The target is an (S)-ureidoglycine aminohydrolase cupin domain-containing protein from Mesangiospermae.

Target sequence: MFVWGCSPGKYQLKFDAQETCYLLRGKVKVYRKNSSEMISEFGAGDLVILPEGLSCTWDVSVAVDKHYKFESSSSS

Starting antibody Fv, numbered sequentially along each chain: VH: QVQLQESGPGLVKPSQTLSLTCSFSGFSLSTSDMIFGWIRQPSGKGLEWLAHIYSDDDKYYNPSLKSRLTISKDTSKNQVSLKITSVTAADTAVYFCAHLRQLYAYFDYWGQGTLVTVSS VL: DIQMTQSTSSLSASVGDRVTITCRASQSISKYLNWYQQKPGKAVKLLIYYADKLESGVPSRFSGSGSGTDYTLTISSLQQEDFATYFCQQAYQLPYTFGQGTKLEIK

Predicted starting complex, target first:
Amino acid sequence: MFVWGCSPGKYQLKFDAQETCYLLRGKVKVYRKNSSEMISEFGAGDLVILPEGLSCTWDVSVAVDKHYKFESSSSS
Amino acid sequence: QVQLQESGPGLVKPSQTLSLTCSFSGFSLSTSDMIFGWIRQPSGKGLEWLAHIYSDDDKYYNPSLKSRLTISKDTSKNQVSLKITSVTAADTAVYFCAHLRQLYAYFDYWGQGTLVTVSS
Amino acid sequence: DIQMTQSTSSLSASVGDRVTITCRASQSISKYLNWYQQKPGKAVKLLIYYADKLESGVPSRFSGSGSGTDYTLTISSLQQEDFATYFCQQAYQLPYTFGQGTKLEIK
């Protein structure tokens, strides 16, 4: 389990593995990479699953503090 | 050497458009490191964030002024510009350009500021 | 919008003094708070980011602390070059807002 935080801003993100995260705080709009199309929105108290291979932009309007872990796409 | 330098008209008449230019140099090229904004300070008052622009041309404006503001950039000249339409005496201020760093949204480098007076 | 209040607008101190400047947010900002120094005719300088992280090149006599709504900037041994106005800025939510400033005058 990892922790991460950021101020408002625009962040280009790529998820090389599936990420499960819990937002302690924040307000985020998610856009497809290089697009104005909003594909998701989430905030404080949400449990969010970010699929492996996702390339997106996070538009953060309230600072994000999250706990997260990576999931393998295959398990033994 | 990082440098930012504002250029402005000094004096503007009410109802006209105020145009500002910021010339910057000394930054290492990186898409995430090229965020510039404008902050103003009316005489004897606090600082007010106006707008900032990302290298991919996304723009964010202070909602209290958004209908009057236009921020733009000219990458070939290393310049960022701000226009404020329909100015009044309330727009009299020292105008700063500044570089914005992400994760903690702080302005690590500022210009020295340029005074703009709106005189009726 | 988050209002940032610096309760002291002007403060006098002597060279060598410990000086504390305070900043209060209208809601919790979770350490997303930056401090700046402004001198007349000079570019504004960043001192502290994320409440307590010292910017590169800033003298170690400057430090920051705080959490929630209440934050402080401390100068451990005041120098003549520290005469300036100090501003806090919240980085928690847009629009970014600044305190009105605390002017530090050296006796």

All structures and binding outcomes here are computed predictions, not measurements.

Does VL S30D help the starting antibody stick better to the target?

Prediction: No, it makes binding far worse. In CDR-L1, the original serine hydrogen-bonds to target R25 and rests against it. Aspartate might seem a natural partner for arginine, but the mutant cannot be placed reliably on the target, so the cause of the loss is unclear. The starting design remains the running best.

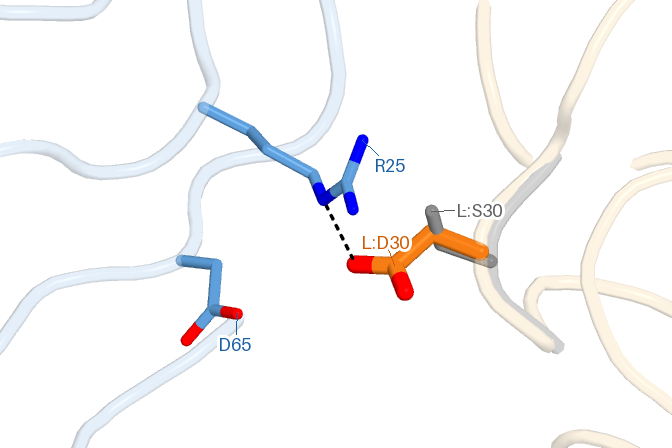
VL S30D is shown with target R25 and D65, with the old side chain in gray, the new one in orange and target residues in blue. Here and below, any dashes link polar atoms that lie close in one sampled model; some don't hold up in repeat predictions, and the text doesn't count them.

Does VL L94R make the antibody stickier?

Prediction: No, much less sticky. The CDR-L3 leucine makes a nonpolar contact with the ring of target P8. No dependable structure emerges for the mutant complex, though a long, positively charged side chain may be hard to accommodate here. The substitution is dropped.

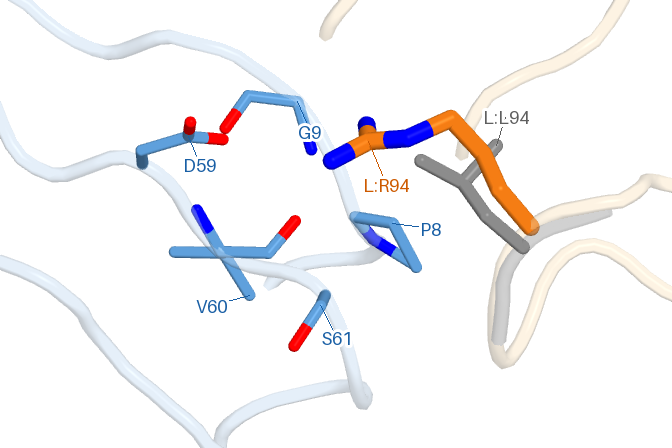
VL L94R is overlaid on the earlier design's pose, with target P8, G9, D59, V60 and S61.

Does VH L103I weaken or strengthen the grip on the target?

Prediction: It weakens it. This CDR-H3 leucine nestles against target W4 and Y11 while its backbone hydrogen-bonds to target S7. Isoleucine is similarly hydrophobic but branches closer to the backbone, which suggests that shape matters here, although the mutant's contacts are uncertain. Leucine stays.

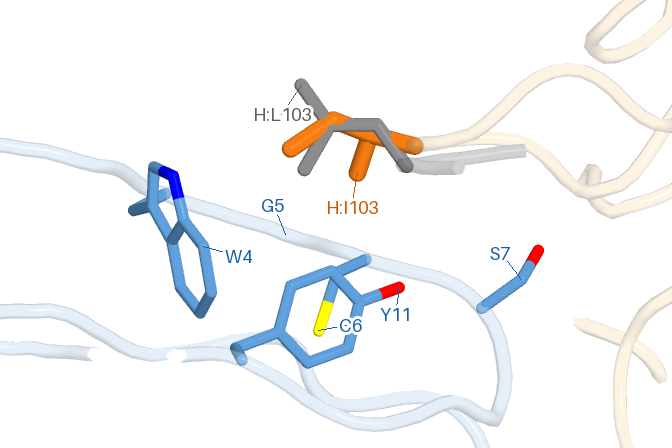
VH L103I is shown with target W4, G5, C6, S7 and Y11.

Does VL Y92N weaken binding?

Prediction: Yes, it does. The CDR-L3 tyrosine lies against target R25, V62 and A63, and its backbone hydrogen-bonds to that of A63. The mutant has no reliable bound arrangement, but a small, polar asparagine probably cannot cover the surface that the ring does. The starting design is still the running best.

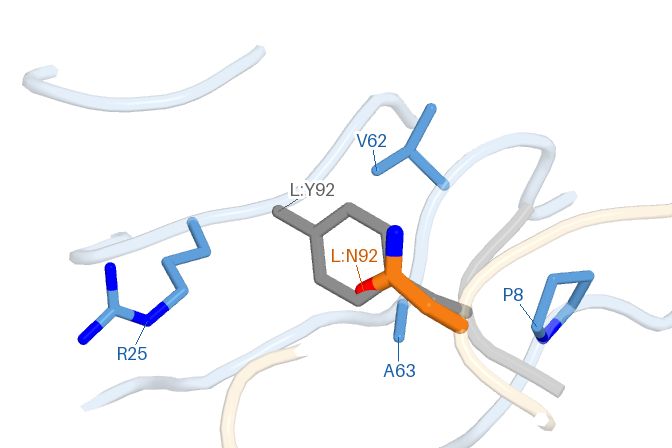
VL Y92N is shown with target P8, R25, V62 and A63.

Does VL S30Y help the antibody stick better?

Prediction: Yes, it improves binding. Tyrosine gives up the serine's hydrogen bond to target R25 but still rests against that residue. Elsewhere, VH L103 loses contact with target Y11. A broad aromatic ring can lie along an arginine side chain, which may suit this spot better than the small polar group of serine or aspartate. VL S30Y is carried forward in the new running best.

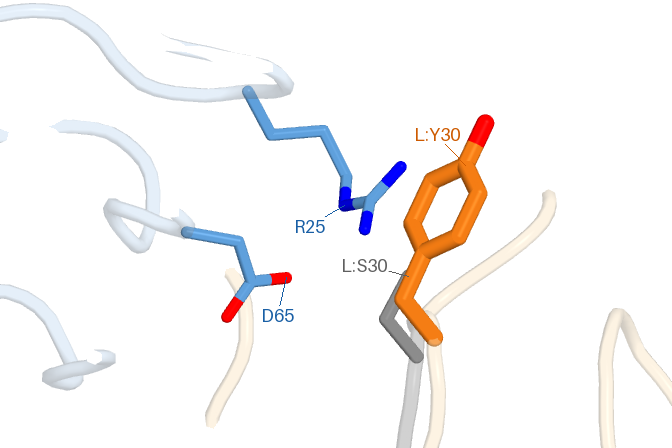
VL S30Y is shown with target R25 and D65.

Does VH A105S make the running best stickier?

Prediction: No, about equally sticky. The CDR-H3 alanine only grazes target S7. Serine hydrogen-bonds to S7 through both its backbone and its hydroxyl, and also bonds to the backbone of target P8. Meanwhile, the backbone of VL A91 loses its bond to target S7. That loss, along with the cost of taking a hydroxyl out of water, may cancel the gains. The substitution is not kept.

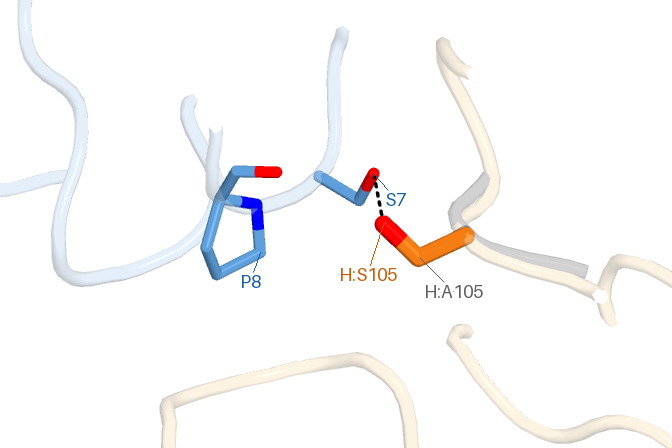
VH A105S is shown with target S7 and P8.

Does VL Y92P loosen or tighten the antibody's grip?

Prediction: It loosens it greatly. Proline removes the aromatic ring that meets target R25, V62 and A63. It also restricts the backbone, which could disturb the main-chain hydrogen bond with target A63. Both explanations are inferences, since the mutant's position on the target is unresolved. The running best keeps its tyrosine.

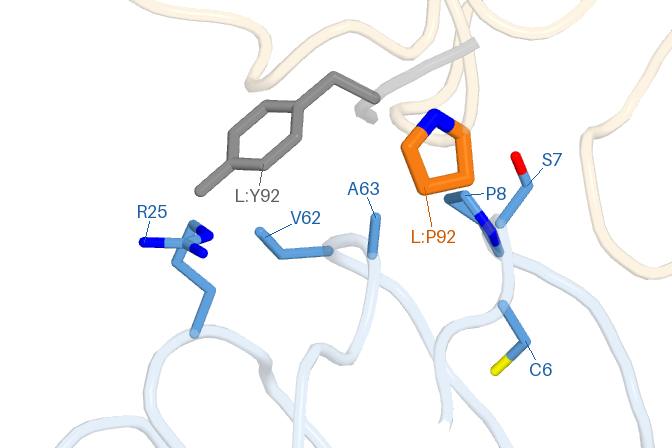
VL Y92P is overlaid on the earlier design's pose, with target C6, S7, P8, R25, V62 and A63.

Does VH Y54K weaken binding?

Prediction: Yes, severely. In CDR-H2, the tyrosine leans on target K10 and hydrogen-bonds to its backbone. Lysine takes away the ring and could bring a second positive charge close to K10, though the modelled complex is too uncertain to show where it goes. The running best is unchanged.

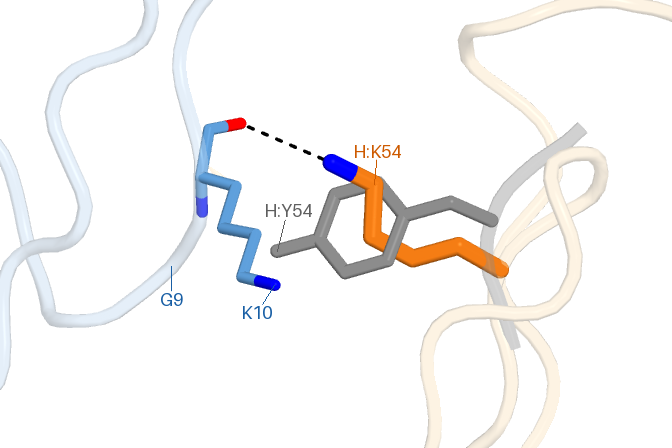
VH Y54K is shown with target G9 and K10.

Does VH Y106E make the antibody hold the target better?

Prediction: Yes, binding improves. Neither tyrosine nor glutamate makes a consistent contact with the target from this CDR-H3 position, so direct contacts do not explain the result. Nearby VH L103 regains its contact with target Y11, which may reflect a change in how the loop sits. VH Y106E joins VL S30Y in the running best.

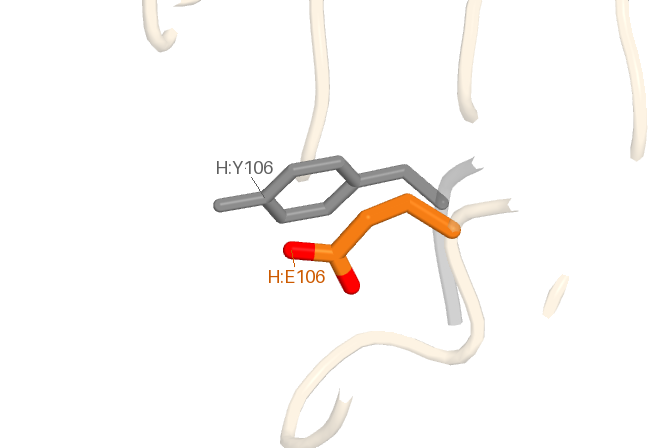
VH Y106E is shown with no target residue close enough to be drawn.

Does VL L94D make the antibody stickier?

Prediction: Yes, stickier. Where leucine touched target P8, aspartate lies against target S61 and forms a backbone-to-backbone hydrogen bond with it. Across the interface, VH D56 gains a hydrogen bond to target Q12, and VH Y60 gains one to the backbone of target V60.

The aspartate forms no salt bridge, so the benefit may come from a short, polar side chain letting the loops settle differently, in a way that leucine and the much longer arginine do not. The running best now carries VL S30Y, VL L94D and VH Y106E.

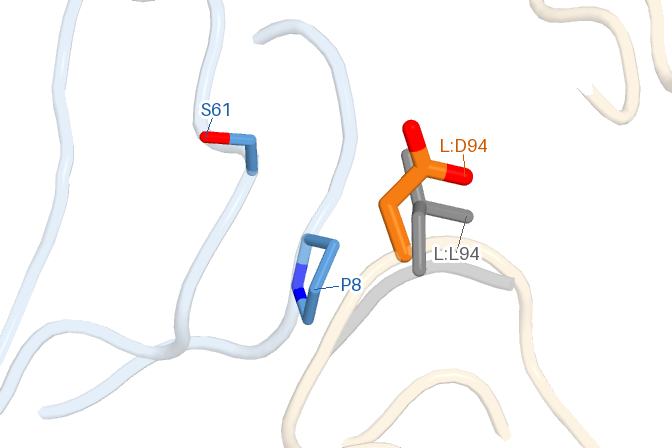
VL L94D is shown with target P8 and S61.

Does VL Y92T weaken or strengthen the grip?

Prediction: It weakens it sharply. Threonine preserves the backbone hydrogen bond with target A63 but loses the tyrosine's packing against target R25, V62 and A63. This suggests that the backbone bond is not enough, and that much of this position's value lies in the surface its side chain covers. The substitution is dropped.

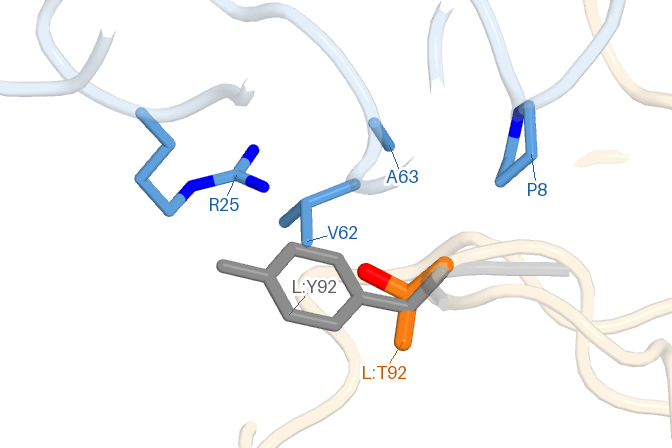
VL Y92T is shown with target P8, R25, V62 and A63.

Does VH Y54V weaken binding?

Prediction: Yes, by a wide margin. Valine makes no lasting contact with the target, so both the packing against target K10 and the hydrogen bond to its backbone disappear. Also lost are the bonds from VH D56 to target Q12 and from VH Y60 to target V60, along with the packing of VL D94 against target S61. Valine is probably too short to replace the tyrosine, and the disturbance seems to spread across the interface. The running best stands.

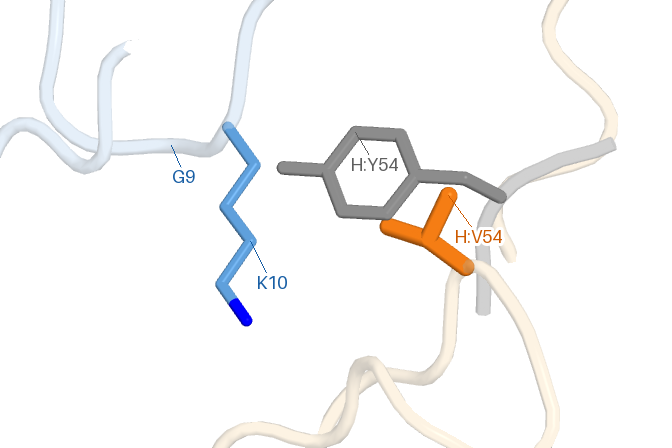
VH Y54V is shown with target G9 and K10.

With VH Y106E and VL L94D now in place, does VH Y54K help the antibody stick better?

Prediction: No, it again makes binding far worse. This time the contacts can be read: lysine keeps the hydrogen bond to the backbone of target K10 but does not pack against that residue. K10 also loses its salt bridge with VH D58 and its contact with VH Y60.

New hydrogen bonds from VH D58 to target Q12 and from the VH L103 backbone to target S7 do not compensate, nor does a contact between VL Q93 and target V62. The missing ring is a likely cause, perhaps made worse by repulsion between the two lysines. Tyrosine is retained.

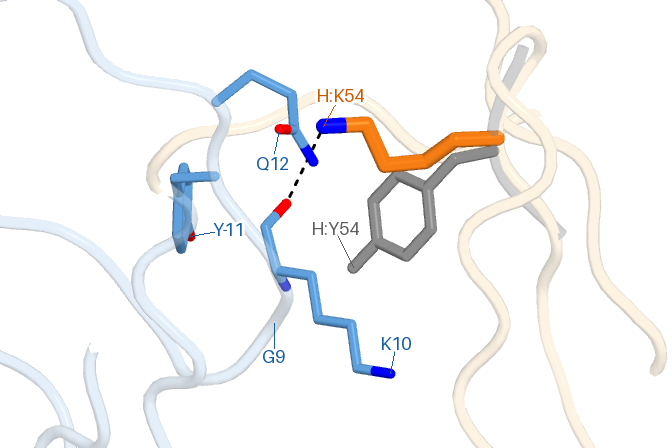
VH Y54K is shown with target G9, K10, Y11 and Q12.

Does VH A105E make the running best stickier?

Prediction: No, far less sticky. Alanine just brushes target S7, and the glutamate mutant yields no trustworthy bound structure. Since serine was tolerated here, a reasonable inference is that the site accepts a small side chain but not a longer, charged one. Alanine stays.

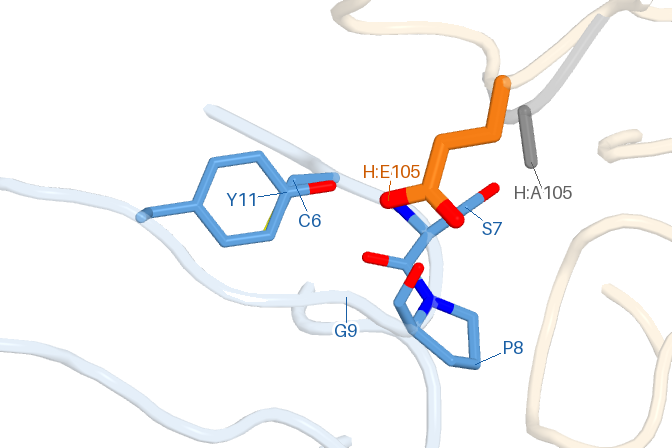
VH A105E is overlaid on the earlier design's pose, with target C6, S7, P8, G9 and Y11.

Does VH Y54Q loosen or tighten the grip on the target?

Prediction: It loosens it greatly. Glutamine keeps the hydrogen bond to the backbone of target K10, and the VH L103 backbone gains one to target S7, but the tyrosine's packing against K10 is gone. Because glutamine is neutral, charge repulsion cannot account for every loss at this position. Lysine, valine and glutamine all lack a ring to lay against K10, which is the simplest shared explanation. The substitution is not kept.

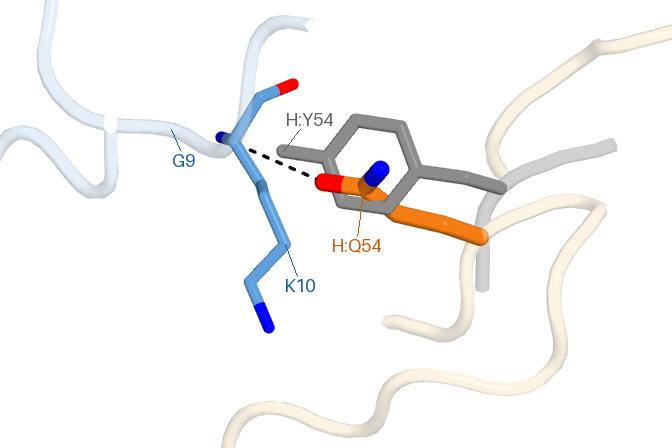
VH Y54Q is shown with target G9 and K10.

Does VL Y92V weaken binding?

Prediction: Yes, severely. Valine still touches target A63 and keeps the backbone bond with it, but no longer reaches target R25 or V62. VH D56 trades its hydrogen bond to target Q12 for a salt bridge with target K10, while VH Y60 loses its contact with target G9 and its bond to target V60. Like asparagine, proline and threonine, valine appears too small to stand in for tyrosine. The running best is unchanged.

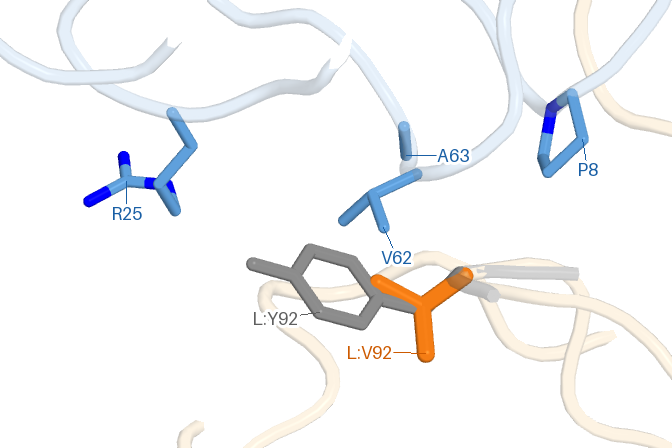
VL Y92V is shown with target P8, R25, V62 and A63.

The best design overall combines VL S30Y, VL L94D and VH Y106E. It is predicted to bind far better than the starting antibody, and its interface is modelled with confidence.

Final sequence: VH: QVQLQESGPGLVKPSQTLSLTCSFSGFSLSTSDMIFGWIRQPSGKGLEWLAHIYSDDDKYYNPSLKSRLTISKDTSKNQVSLKITSVTAADTAVYFCAHLRQLYAEFDYWGQGTLVTVSS VL: DIQMTQSTSSLSASVGDRVTITCRASQSIYKYLNWYQQKPGKAVKLLIYYADKLESGVPSRFSGSGSGTDYTLTISSLQQEDFATYFCQQAYQDPYTFGQGTKLEIK

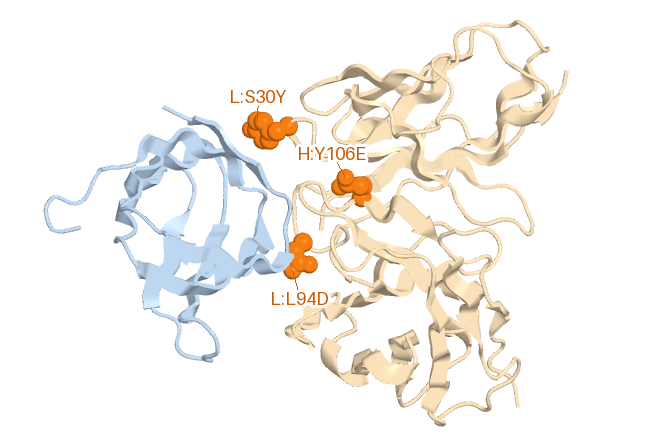
The whole final complex is shown with the target in pale blue, the antibody in pale orange and the side chains from VL S30Y, VL L94D and VH Y106E as orange spheres.

Against this target, the predictions favor aromatic rings laid beside its long, basic side chains. VH Y54 meets target K10, VL Y92 spans target R25, V62 and A63, and VL Y30 also rests on R25. Every replacement tried at VH 54 or VL 92 lowers predicted binding, even when the hydrogen bond survives. At VH 103, leucine is favored over isoleucine, and in the final model it touches target W4, C6 and Y11 and pairs its backbone with target S7.

Other positions help carry the modelled interface but were never varied, so their preferences are untested. VH D58 forms a salt bridge with target K10, VH Q102 bonds to the backbone of that lysine, and VH Y60 covers target P8 through K10. VL Y32 lies against target C6, S7, A63 and D65, while VL Y96 holds target P8.

The predictions also favor aspartate at VL 94 beside target S61, a small alanine or serine at VH 105, and glutamate at VH 106, whose effect appears indirect. They argue against aspartate at VL 30, arginine at VL 94 and glutamate at VH 105. A nearby opposite charge or an extra hydrogen bond does not by itself ensure better predicted binding, so the favored course is to preserve the aromatic packing and make changes around it.